# Designing a nanobody against 5-formyltetrahydrofolate cyclo-ligase

The target is 5-formyltetrahydrofolate cyclo-ligase, an enzyme of folate metabolism, from Phaeovibrio sulfidiphilus. The binder is a 117-residue nanobody.

Target sequence: MDKTGLRRLLRARRRTFCADHGEAAARALVPFALERFAPQGAGAVVAGYWPIPGEVDPRPLMRALEDRGYRLALPVIRDPGSSLGFRAWTFGDILEAGPCGALEPPATAQAVVPDHVLVPLLGFDRTGGRLGQGGGYYDRTLEALAGAGGQEVRTLGLAFSCQQVEGLPMEPHDRRLEAVATECGLFDCGETFLKAGAE

Starting nanobody: QVQLQESGGGLVQAGGSLRLSCKASGISSRLNLTTWYRQAPGKERELVALIANADYTFTVDSVKGRFTISRDNVQNTVYLEMNNLKPEDTAVYYCNASSPSGAGSYWGQGTQVTVSS

The site on the target is mostly helical, spanning residues from Arg13 to Glu35 plus Ser161 and Cys162, with a loop supplying Glu183 and Cys184. Numbering is sequential along each chain, not an antibody scheme, and mutations are always in the binder. All structures and binding effects here are model predictions, not experimental findings.

## CDR3 and CDR2 along the helical face

Q: Round 1 makes N96Y and A97P in CDR3. Asn96 hydrogen-bonds to target His21, which Ala97 only grazes. Briefly, what happens to binding?

A: Predicted binding is greatly impaired. Tyr96 rests against target Asp20 and His21 without the hydrogen bond, and binder Ser105 loses its bond to Asp20. Pro97 still only grazes His21. The lost polar contacts may be responsible, though proline could also strain the loop.

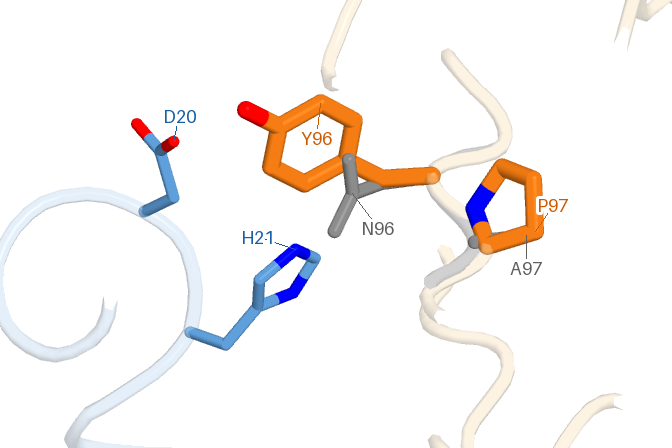
N96Y and A97P near target Asp20 and His21, with old side chains gray, new ones orange and target residues blue. Here and below, any dashes link polar atoms that lie close in one sampled model; only those that persist from model to model count as bonds in the text.

Q: Round 2 combines A54S, F58Y and S105D. Ala54 brushes target Phe32, Phe58 lies against Arg27, and Ser105 hydrogen-bonds to Asp20 and His21. Is this favourable?

A: No, it is predicted to be highly unfavourable, and the binder cannot be placed reliably. Asp105 might be repelled by target Asp20, but the mutations cannot be judged separately.

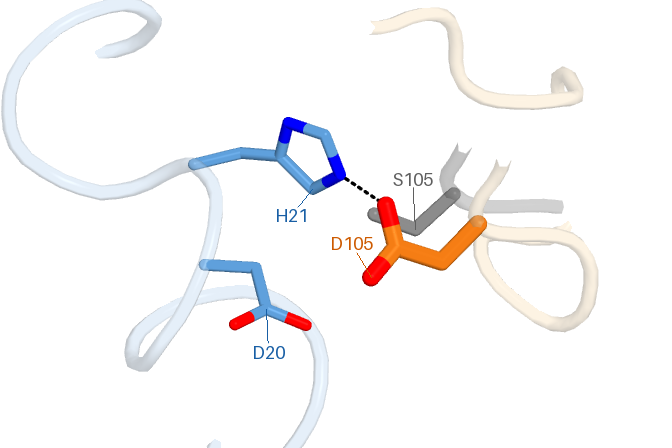
S105D beside target Asp20 and His21.

Q: Round 3 tries L50V, N53W and G104T. Leu50 contacts target Ala24, Asn53 hydrogen-bonds to the Cys184 backbone, and Gly104 skims His21. How does affinity change?

A: Predicted affinity falls sharply. Val50 still reaches Ala24, but neither Trp53 nor Thr104 keeps a lasting contact. Losing the bond to the target backbone is a plausible cause.

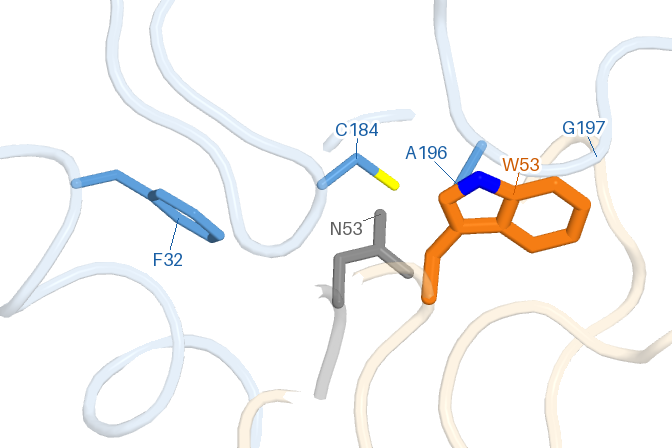
N53W with target Phe32, Cys184, Ala196 and Gly197.

Q: Round 4 makes Y56R alone. In CDR2, Tyr56 lies against target Ala28 and Pro31. What does this do to binding?

A: It severely impairs modelled binding, leaving no dependable docked structure. This nonpolar patch probably suits an aromatic ring better than a flexible, charged side chain.

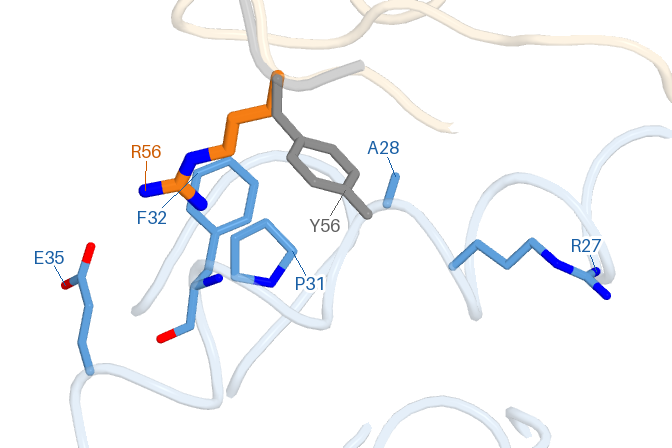
Y56R laid onto the earlier design's pose, near target Ala28, Pro31 and Phe32.

## CDR1 and its neighbours, between helix and loop

Q: Round 5 pairs L33I with G104S. In CDR1, Leu33 nestles against target Ala24, Ala25 and Glu183, while Gly104 skims His21. Would you call the change favourable?

A: No, the prediction is strongly unfavourable, and the binding position is uncertain. Isoleucine branches closer to the backbone and may fit poorly, or position 104 may need glycine's flexibility.

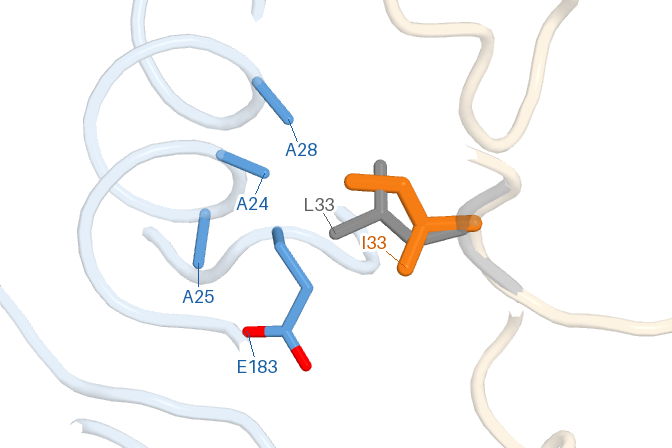
L33I laid onto the earlier design's pose, among target Ala24, Ala25, Ala28 and Glu183.

Q: Round 6 makes L33M and N53R. Leu33 touches target Ala24, Ala25 and Glu183, and Asn53 bonds to the Cys184 backbone. What becomes of affinity?

A: Predicted affinity drops steeply. Met33 keeps leucine's partners, whereas Arg53 merely brushes target Phe32 and Cys184. The missing hydrogen bond is again suspect, although methionine may share the blame.

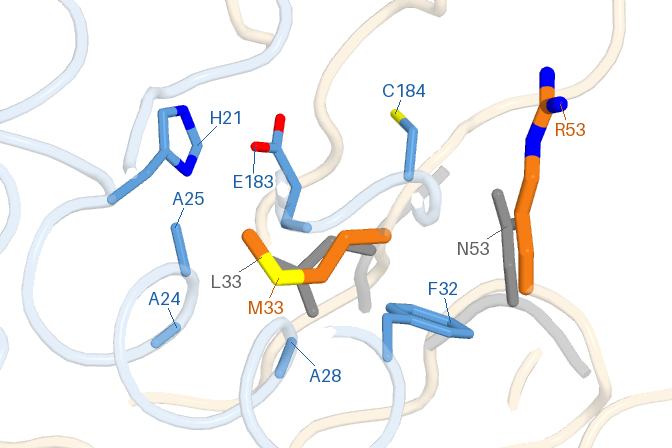
L33M and N53R near target Ala24, Ala25, Phe32, Glu183 and Cys184.

Q: Round 7 tries N53F and F58R, replacing the asparagine bonded to target Cys184 and the ring against Arg27. In short, what is the effect?

A: Binding is predicted to suffer badly, and no convincing complex emerges. Phenylalanine cannot make asparagine's hydrogen bond, and Arg58 would likely face another positive charge in target Arg27.

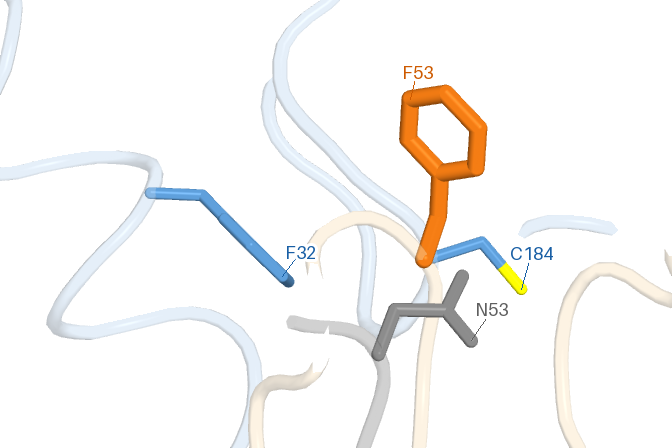
N53F beside target Phe32 and Cys184.

Q: Round 8 combines L33F and Y56L. Leu33 sits on target Ala24, Ala25 and Glu183, and Tyr56 on Ala28 and Pro31. Is the pair favourable?

A: No, it is computed to be very unfavourable, with no trustworthy placement. Both positions stay hydrophobic, so shape may matter: Phe33 could be too bulky, or Leu56 could cover too little.

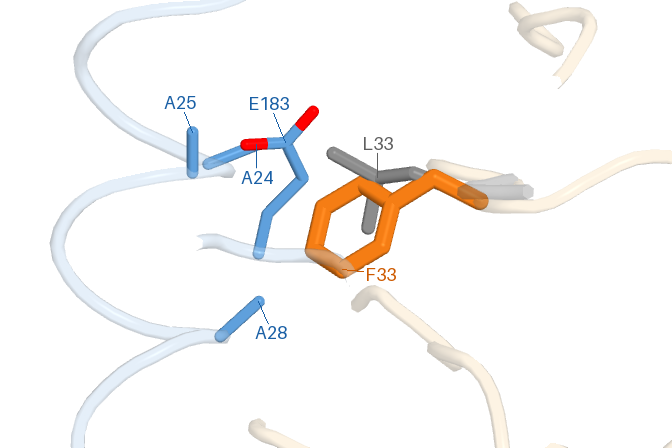
L33F laid onto the earlier design's pose, among target Ala24, Ala25, Ala28 and Glu183.

## Around target Phe17, His21 and the cysteines

Q: Round 9 makes N32I in CDR1 and S98L in CDR3. Asn32 touches target Cys184, and Ser98 touches His21. How does affinity respond?

A: Predicted affinity rises, and this becomes the best design so far. Ile32 contacts target Glu183 as well as Cys184, and Leu98 reaches Phe17 as well as His21. Binder Leu33 also picks up Ala28, and Asn53 picks up Phe32. The extra nonpolar contact seems to outweigh the loss of hydrogen bonds from Asn96 to target His21 and from Ser105 to Asp20.

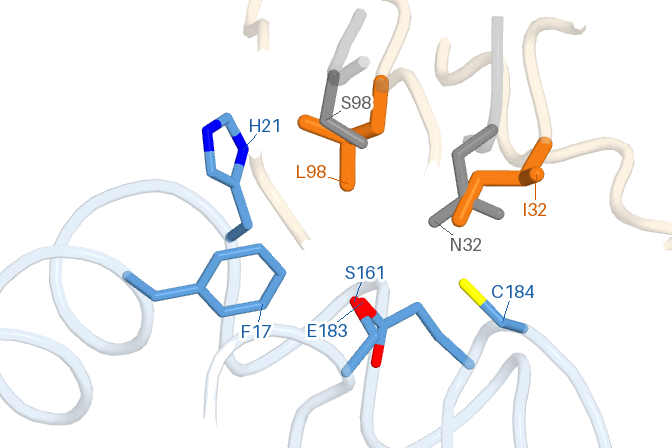
S98L and N32I with target Phe17, His21, Glu183 and Cys184.

Q: Round 10 adds P100A and A103L in CDR3. Pro100 grazes target Cys184, and Ala103 has no consistent partner. Briefly, what happens to binding?

A: There is little predicted effect, so neither mutation is kept. Leu103 meets target Cys162, while Ala100 has no stable contact. A gain at one position might be offset by losing proline's rigidity at the other.

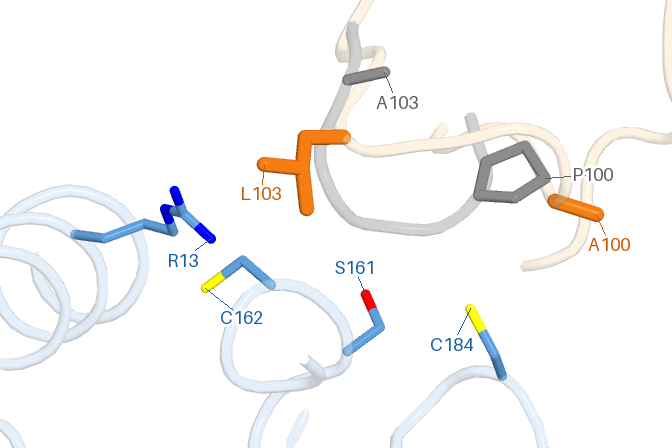
A103L and P100A near target Arg13, Ser161, Cys162 and Cys184.

Q: Round 11 makes I32H, F58Y and L98V. Ile32 touches target Glu183 and Cys184, Phe58 lies against Arg27, and Leu98 covers Phe17 and His21. Is this favourable?

A: Yes, it is predicted to be favourable, and all three mutations enter the best design so far. His32 keeps Cys184, Val98 keeps both partners, and Tyr58 adds a hydrogen bond to Arg27. Binder Leu50 also gains target Ala28, and Tyr56 gains Phe32. The new bond may help, but it is not tested alone. F58Y also appears in round 2, which suggests its companions cause the trouble there.

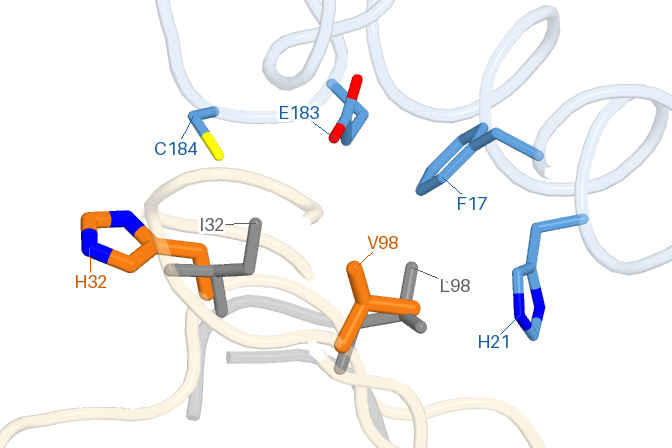
L98V and I32H with target Phe17, His21, Glu183 and Cys184.

Q: Round 12 tries S28T, Y58F and V98G. Ser28 has no regular target contact, Tyr58 bonds to target Arg27, and Val98 rests on Phe17 and His21. Where does affinity go?

A: Predicted affinity falls a long way. Thr28 remains uninvolved, Phe58 touches Arg27 without the hydrogen bond, and Gly98 loses Phe17 and scarcely meets His21. Removing the hydroxyl and the hydrophobic side chain probably costs more than new polar contacts to target Asp20 repay.

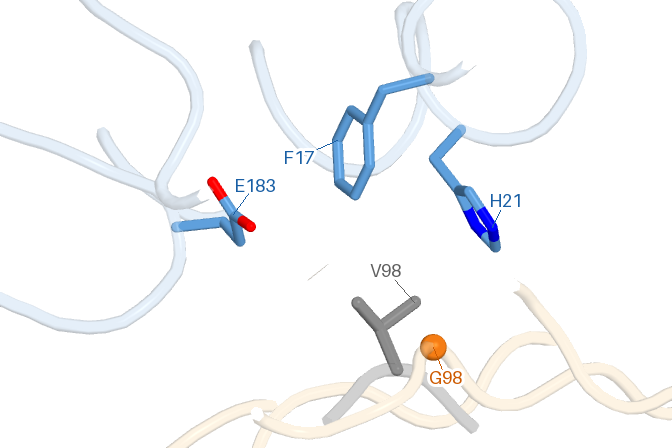
V98G near target Phe17, His21 and Glu183.

## The CDR1 contacts and the CDR3 tip

Q: Round 13 pairs H32N with L33M. His32 touches target Cys184, and Leu33 touches Ala24, Ala28 and Glu183. What does this do to binding?

A: It greatly impairs predicted binding. Asn32 retains Cys184, and Met33 keeps leucine's partners and adds target Ala25. Binder Tyr56 shifts from Phe32 to Ala28. These contacts do not explain so large a drop.

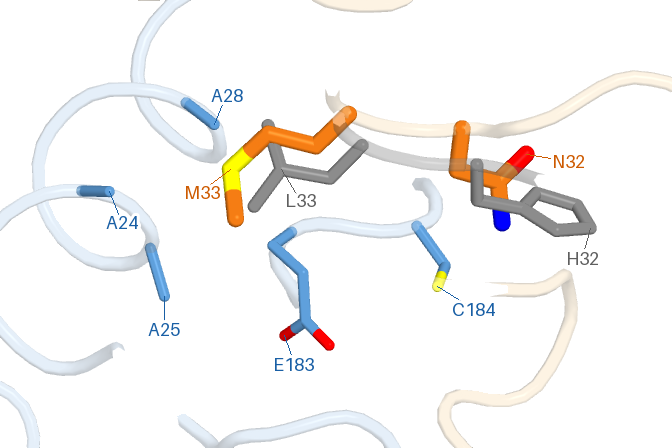
L33M and H32N with target Ala24, Ala25, Ala28, Glu183 and Cys184.

Q: Round 14 combines L33S, S99A and S101R. Leu33 sits on target Ala24, Ala28 and Glu183, Ser99 brushes Ser161, and Ser101 shares a backbone-to-backbone hydrogen bond with Cys162. Is the change favourable?

A: No, it is modelled as highly unfavourable, and the binder's position is unresolved. Serine probably underfills leucine's space, and bulky Arg101 might disturb the backbone pairing.

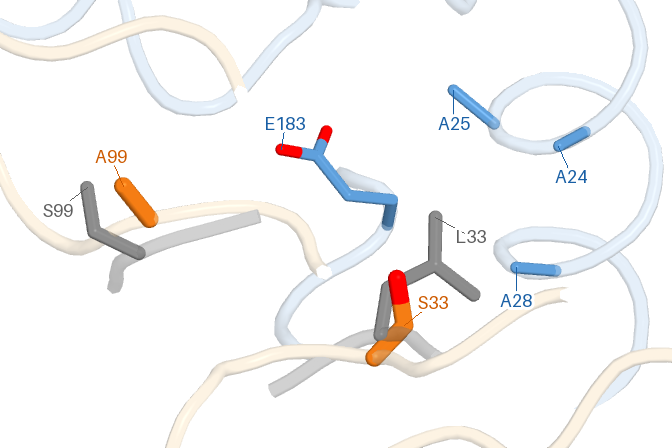
L33S and S99A laid onto the earlier design's pose, with target Ala24, Ala25, Ala28 and Glu183.

Q: Round 15 makes A103L alone. Ala103 has no consistent contact with the target. How does affinity change?

A: Predicted affinity rises, and the mutation is kept. Leu103 lies against target Arg13 and Cys162, likely extending the buried surface, although binder Leu33 loses Ala28 and Trp107 loses His21. The neutral result of round 10 could reflect either P100A or the different residues then at 32, 58 and 98.

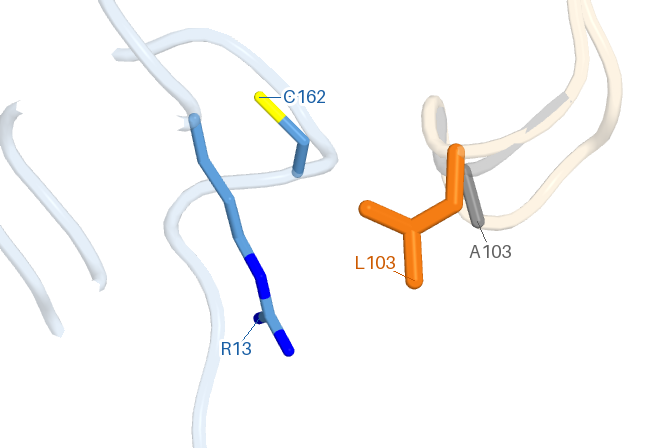
A103L against target Arg13 and Cys162.

## The whole interface

The best design overall comes from round 15 and differs from the start by N32H, F58Y, S98V and A103L. Its predicted binding is far better than the start's, and its interface is modelled with confidence.

Final nanobody: QVQLQESGGGLVQAGGSLRLSCKASGISSRLHLTTWYRQAPGKERELVALIANADYTYTVDSVKGRFTISRDNVQNTVYLEMNNLKPEDTAVYYCNAVSPSGLGSYWGQGTQVTVSS

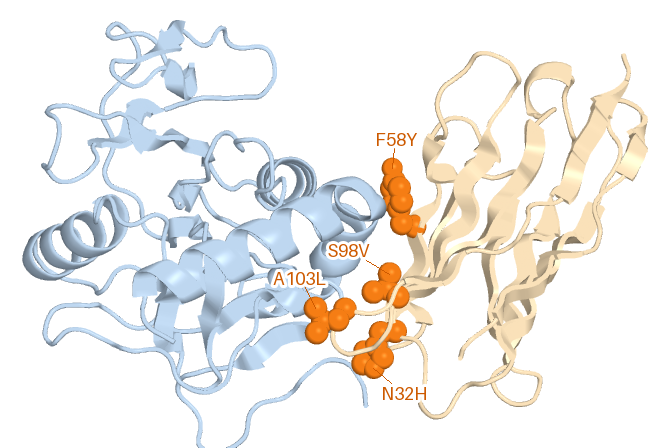
The final complex, with the target pale blue, the binder pale orange and side chains that differ from the start as orange spheres.

## What this target wants from a binder

The predictions favour hydrophobic cover along the helical face. Binder Leu33, Leu47 and Leu50 gather around target Ala24, and Tyr56 covers Pro31 and Phe32. Position 98 suits valine or leucine against target Phe17 and His21, and position 103 suits leucine against Arg13 and Cys162. Histidine or isoleucine at 32 accompanies improvement beside target Cys184.

They also favour well-placed hydrogen bonds: binder Asn53 to the Cys184 backbone, Tyr58 to Arg27, Asn96 and Ser105 to His21, and the backbone of Ser101 and Gly102 to target Cys162 and Ser161.

The clearest thing to avoid is arginine at binder position 56. Every variant that replaces Leu33 or Asn53 also fares far worse in the predictions, as do those with Arg58, Tyr96, Gly98, Asp105 or a replacement for Gly104. These all come with other mutations, so they are cautions rather than proven causes.